# Mutating a minibinder against a thioredoxin domain-containing protein

The starting design is a 90-residue minibinder that lays a β-sheet and its loops against a thioredoxin domain-containing protein from unclassified Candidatus Omnitrophota.

Target sequence: MRKKFKVLAVVAVISTSSFVFGQSSPQAKVIAHYFHGSFRCVTCTNMEKYSKEAIETNFKDDLASGRLEFKAVNIEERGNEHFVDDYKLYTKSLILSRVKDGKEVKSKNLDKIWELARNKQKFMDYVTGEIREFMKDTQ

Starting binder sequence: MSKMEKLLELLLELNEKVKGLSEEEKERAVEEYKEEAKKIFPDVPVTLLLADQDDVLFHINEGFDPIFEVVVGEDEVIISTREGIERIPR

Here is the predicted structure of the unmutated complex.
Amino acid sequence: MRKKFKVLAVVAVISTSSFVFGQSSPQAKVIAHYFHGSFRCVTCTNMEKYSKEAIETNFKDDLASGRLEFKAVNIEERGNEHFVDDYKLYTKSLILSRVKDGKEVKSKNLDKIWELARNKQKFMDYVTGEIREFMKDTQ
Amino acid sequence: MSKMEKLLELLLELNEKVKGLSEEEKERAVEEYKEEAKKIFPDVPVTLLLADQDDVLFHINEGFDPIFEVVVGEDEVIISTREGIERIPR
């Protein structure tokens, strides 16, 4: 079988244009972890919802930049059990974690969420205020 | 009277009792009522607390998480179980 190959002179234009990395990797990051189990009572469902809403409403720029992230974490799922010991969890908790160079450098348990769980506005104001304070750098 | 009926009576009584009390008096009442709830459920960890507006939150816990919740609010009682959520008007 006769095969004809055309030598294609391909100028591989290697685009070297993606040189701006600084906007995708903030030096410090805050993660708001809502730790829960598999049982979803009305109070725990509301606390997750109000936490997420407070963050999404009041921290749009920080979310977009990656300086802030909200994660709901089921500690009963495989690979998540260590969080119980890491944060001494004994109930559903909202934990703020500051991460620098892939390592946690500070954390805070927002332990008033249970007290405020029956008042959406006070809950959201509390979470918002605590995150603003926690995200302050003293640099 | 069933354990559930005893619990509901206890939580409703606490919700009424704490009206007009100082914060220190509320803390003592919650601890007193938690001890009564332990008598109803002696073999499991329980949690009892007041939320804003003196709403009562009661849990039976299993490890990290509640497996049963009763909320006594101003207008309703909310019961959360593995079977679902029940809302009872007051």

On one side of the interface, binder A51, D55, L57 and V71 gather around target R118, with L57 and H59 against target W114. Binder E69, I78, S80 and I85 cover the target stretch from C41 to T43. Binder F64 reaches in among target residues including I75, L89 and Y90, and its neighbor D65 forms a salt bridge with target K92.

All structures and effects described here are model predictions, untested by experiment. Each candidate is made from the best design so far and compared with it. Mutations always refer to the binder.

## Candidate 1: I67L/S80E/T81V

I67L/S80E/T81V makes predicted binding much weaker. Position 67 loses its faint contact with target F39, while V81 grazes that ring as threonine did. E80 keeps the serine's contacts with target C41 and V42. Nearby, binder E69 loses its contact with target C41 and its hydrogen bond to the T43 backbone. A second carboxylate in this area may disturb E69, but the mutations cannot be judged separately. The starting design stays.

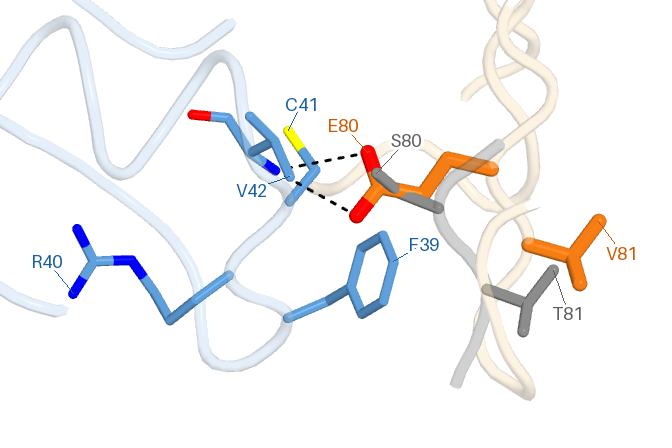
S80E and T81V beside target F39, R40, C41 and V42, with old side chains in gray, new ones in orange and target residues in blue. Throughout, dashed lines are the polar contacts of just the one model drawn; the discussion ignores those that don't recur across predictions.

## Candidate 2: F64Y

F64Y improves predicted binding. The loop phenylalanine touched target F35, H36, G37, I75 and L89 through K92, whereas tyrosine keeps only I75, L89 and Y90. Binder D52 also gains contact with target R118. The hydroxyl may favor a more exposed position for the ring, though the contacts do not clearly explain the gain. F64Y is carried forward.

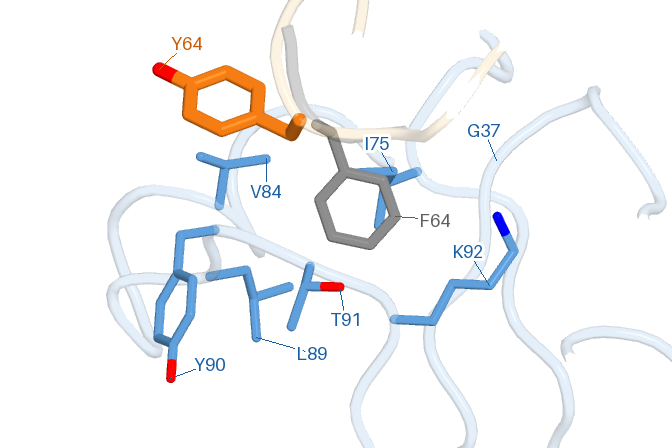
F64Y with target G37, I75, L89, Y90, T91 and K92.

## Candidate 3: I85Q

With I85Q, predicted binding is sharply reduced. Isoleucine on the fifth strand rested against target V42, and with glutamine the binder can no longer be placed reliably. Losing that hydrophobic pairing is a plausible cause in this setting. The F64Y design remains the best so far.

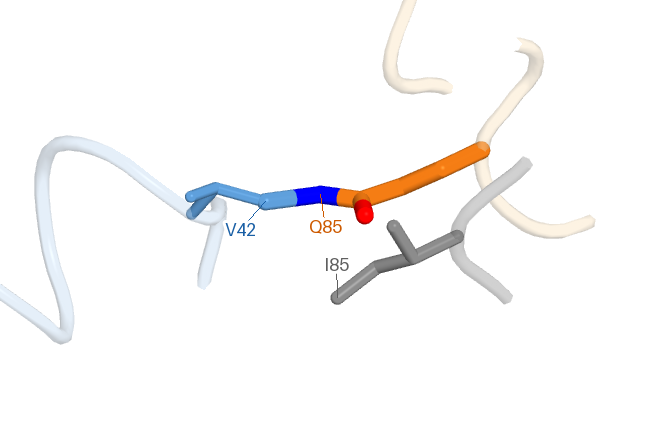
I85Q and target V42.

## Candidate 4: L57I/H59M/I85Q

L57I/H59M/I85Q is predicted to stabilize the complex, and the binder shifts on the target. Position 57 leaves target W114 and R118 and only brushes T43. M59 retains the histidine's contact with target W114 and adds T43, while Q85 lies lightly along target R40, C41 and V42.

Binder L49 now reaches target R118. Binder D52 trades its backbone hydrogen bond with target E115 and its salt bridge with K122 for hydrogen bonds to the backbone of R118 and K120. Since I85Q alone was harmful, its effect appears to depend on the second-strand mutations and the new pose. All three are kept.

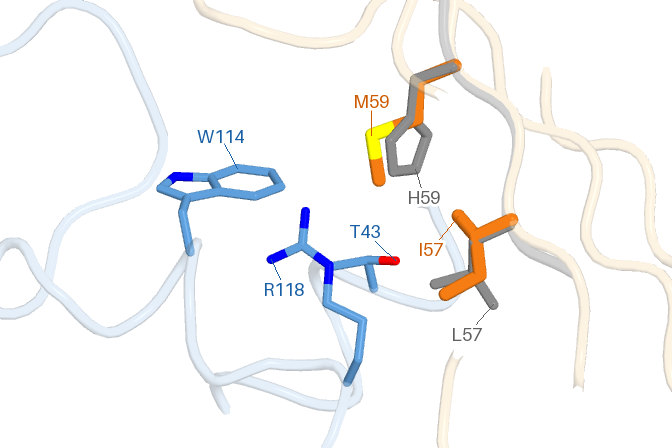
L57I and H59M near target T43, W114 and R118, with the old binder laid onto the new pose.

## Candidate 5: L49D/A51D/M59Q

Predicted binding is stronger with L49D/A51D/M59Q. Both first-strand positions stay against target R118, and D49 adds a salt bridge that leucine could not make. Q59 gives up the methionine's contact with target W114 and hydrogen-bonds to T43. Binder I57 also comes against target R118. Acids beside an arginine and an amide beside a hydroxyl are sensible matches, although no one mutation can take the credit. This becomes the best design so far.

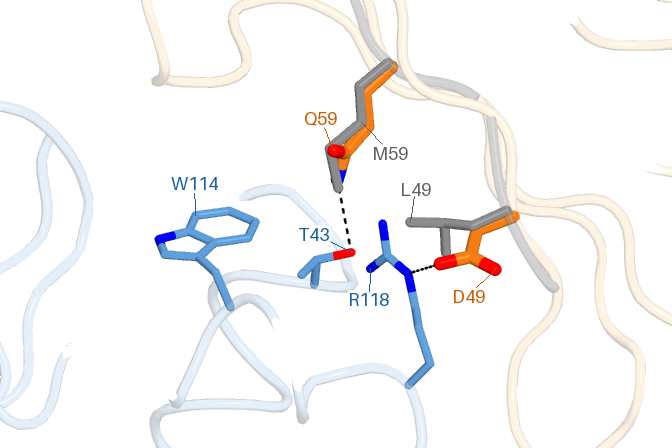
M59Q and L49D with target T43, W114 and R118.

## Candidate 6: F68M

F68M leaves predicted binding essentially unchanged. Phenylalanine and methionine on the third strand both just skim target F39, so the aromatic ring probably contributes little to the interface. A salt bridge appears between binder R82 and target E76 without a clear benefit. The mutation is not kept.

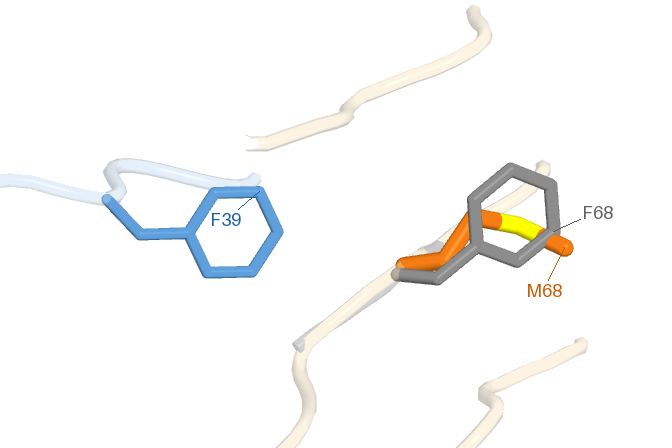
F68M beside target F39.

## Candidate 7: N61W

N61W is neither a better nor a poorer predicted binder. The second-strand asparagine had no lasting contact with the target, and tryptophan reaches target W114. Binder Q59 gains a hydrogen bond to target R118, while D49 loses its packing against that arginine. These changes may offset each other, and N61 stays.

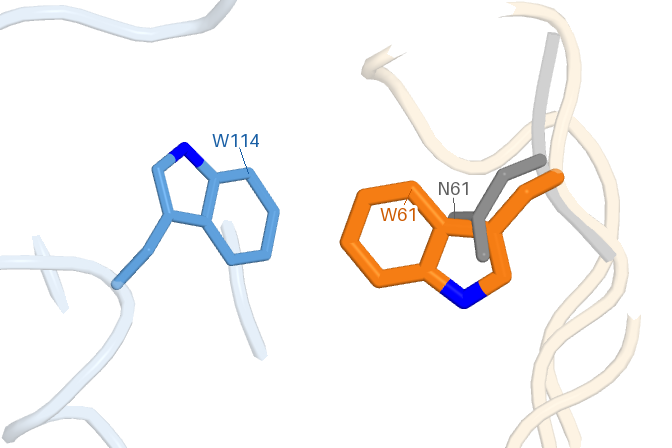
N61W and target W114.

## Candidate 8: Q59L/D65F/R82A

Q59L/D65F/R82A is predicted to impair binding severely. L59 cannot make the hydrogen bond to target T43 and loses steady contact altogether. D65, which by now hydrogen-bonds to target T91 as well as pairing with K92, becomes a ring lying against Y90 and T91. Position 82 grazes target F39 before and after. The lost polar interactions are the likely cost, and the set is dropped.

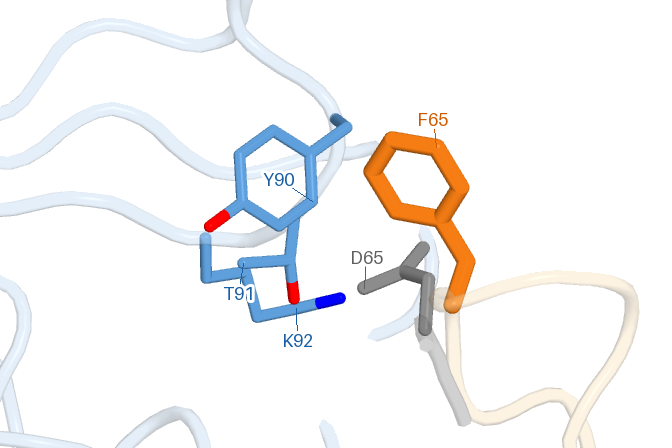
D65F with target Y90, T91 and K92.

## Candidate 9: D49N/I57D/Y64I

D49N/I57D/Y64I is a poorer predicted binder. N49 still touches target R118 but has no charge for the salt bridge. Position 57 leaves that arginine to hydrogen-bond with target T43. I64 contacts target Y90 and T91 but lacks the hydrogen bond that the backbone of Y64 made to T91. A looser hold on target R118 and the change in the loop could both contribute. None of these is retained.

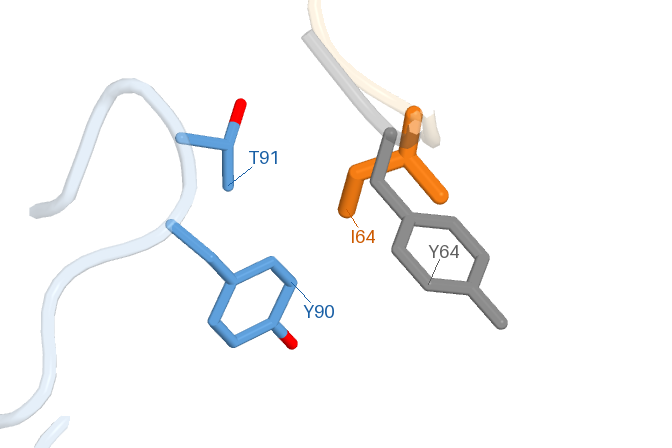
Y64I beside target Y90 and T91.

## Candidate 10: D65Y

D65Y on its own greatly reduces predicted binding. Like phenylalanine before it, tyrosine settles against target Y90 and T91, losing the hydrogen bond to T91 and the salt bridge with K92. This single change suggests that aromatic packing cannot replace the carboxylate's polar interactions here, and it could account for much of the loss in candidate 8. D65 stays.

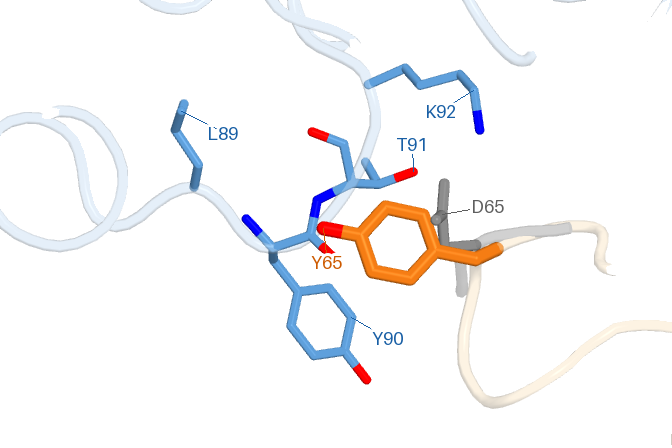
D65Y with target L89, Y90, T91 and K92.

## Candidate 11: D52E/D65E/E69D

D52E/D65E/E69D is predicted to destabilize the complex markedly, leaving no dependable binding pose. Every charge is preserved, but each side chain changes length. Beforehand, D52 held the target loop from R118 to K120, and D65 engaged target T91 and K92. E69 lay against target C41 and V42, hydrogen-bonding to the backbone of V42 and T43 and to the T43 side chain. Such interactions probably need the right reach as well as the right charge. The best design so far is unchanged.

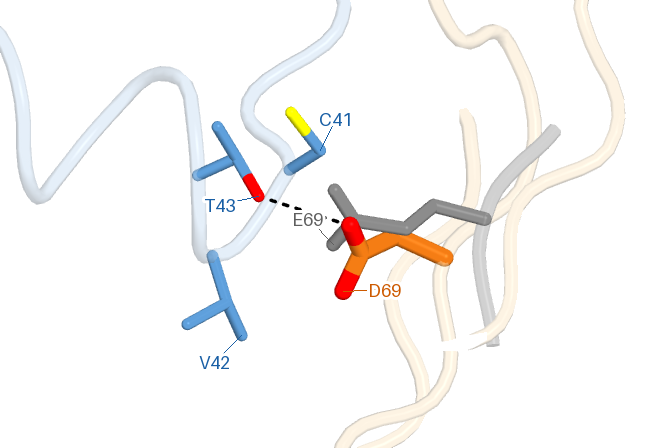
E69D with target C41, V42 and T43.

## Candidate 12: D52E

With D52E alone, predicted binding is about the same. The longer acid keeps the contact with target N119 and the hydrogen bond to the K120 backbone, though the backbone-to-backbone bond with R118 is lost. This tolerance points toward D65E, E69D or the combination as the trouble in candidate 11. D52 is retained.

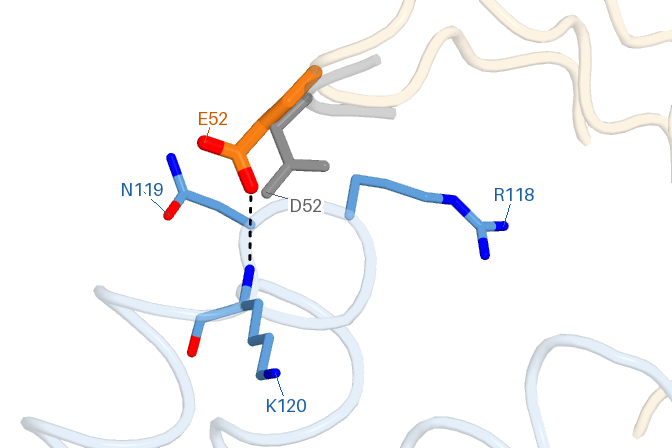
D52E beside target R118, N119 and K120.

## Candidate 13: D51N

D51N has no appreciable effect on predicted binding. Asparagine sits against target R118 just as aspartate did. Unlike binder D49, D51 had no salt bridge to lose, so its charge seems dispensable. The design keeps D51.

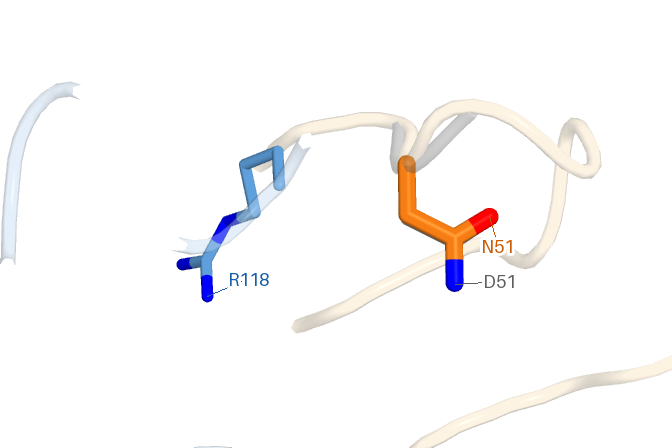
D51N and target R118.

## Candidate 14: D49E/E69D/T81I

Predicted binding is far weaker with D49E/E69D/T81I, and the binder's placement becomes uncertain. The mutations lengthen the acid paired with target R118, shorten the one bonded to target V42 and T43, and enlarge a residue that only grazed target F39. E69D is shared with candidate 11, which also lost its pose. Aspartate may be too short to reach the target backbone, but that mutation is never tried alone. The set is discarded.

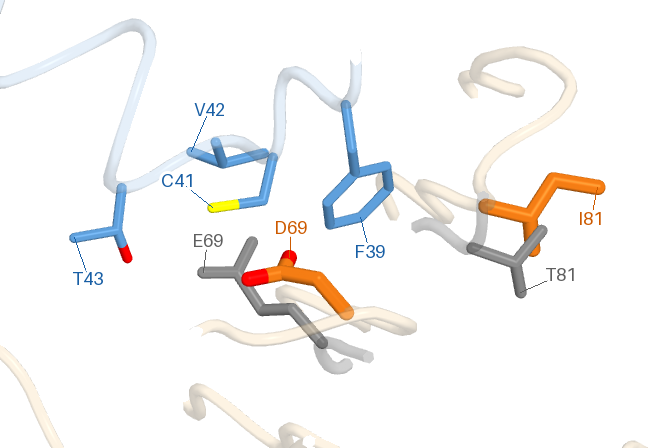
E69D and T81I with target F39, C41, V42 and T43.

## Candidate 15: S80I

S80I yields a much poorer predicted binder. The fourth-strand serine fits against target F39 and C41. Isoleucine keeps those contacts and extends to V42, while binder Q85 loses its hydrogen bond to the target R40 backbone. The bulkier side chain, which has no hydroxyl, may crowd this spot. S80 stays.

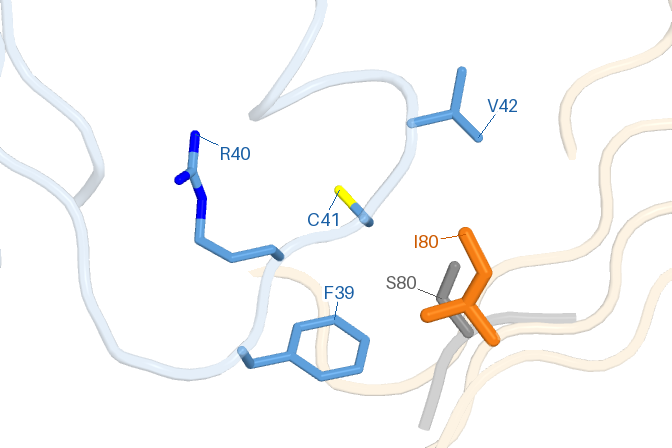
S80I beside target F39, R40, C41 and V42.

## Candidate 16: S80T

Predicted binding is largely unchanged by S80T, and the mutation is not adopted. Threonine touches target F39 and C41 as serine does. The bond from binder Q85 to target R40 disappears here too, so its loss alone is unlikely to explain the isoleucine result. A small hydroxyl-bearing side chain seems to suit position 80, which also fits the poor showing of the candidate containing S80E.

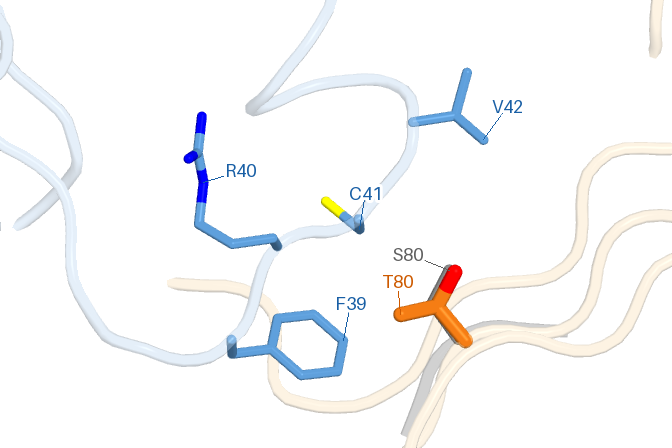
S80T beside target F39, R40, C41 and V42.

## The resulting design and what this target wants

The best design overall is candidate 5, which carries L49D/A51D/L57I/H59Q/F64Y/I85Q relative to the start. Its predicted binding is much stronger than that of the starting design, and its interface is modelled with confidence.

Final binder sequence: MSKMEKLLELLLELNEKVKGLSEEEKERAVEEYKEEAKKIFPDVPVTLDLDDQDDVIFQINEGYDPIFEVVVGEDEVIISTREGQERIPR

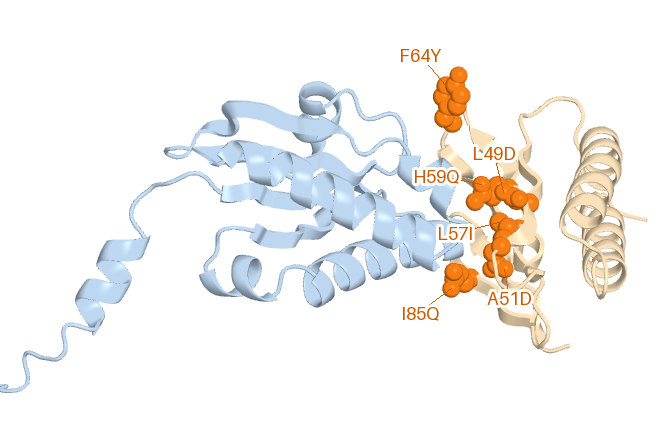
The whole final complex, with the target in pale blue, the binder in pale orange and side chains that differ from the start as orange spheres.

At target T91 and K92, the predictions favor aspartate at binder position 65, supplying a hydrogen bond and a salt bridge. Next to it, tyrosine is preferred over phenylalanine at 64, where it ends up against target Y90.

Along target F39 to T43, they favor a small serine or threonine at binder position 80 and, on evidence from combined mutations, a full-length glutamate at 69. Binder V71 and I78 provide hydrophobic cover for target V42, and Q59 hydrogen-bonds to T43. Glutamine at 85 is favorable only as part of the set that shifted the pose.

Around target R118, the favored arrangement has an acid at binder position 49 and a hydrophobic side chain at 57, although neither was isolated. Position 51 accepts aspartate or asparagine, and 52 accepts either acid.

The predictions argue against an aromatic ring at binder position 65, a bulky residue at 80 and, less certainly, a shorter acid at 69. Added hydrophobic contact at 61, 65 or 80 brings no predicted gain, so this target appears to favor well-placed polar groups over extra bulk.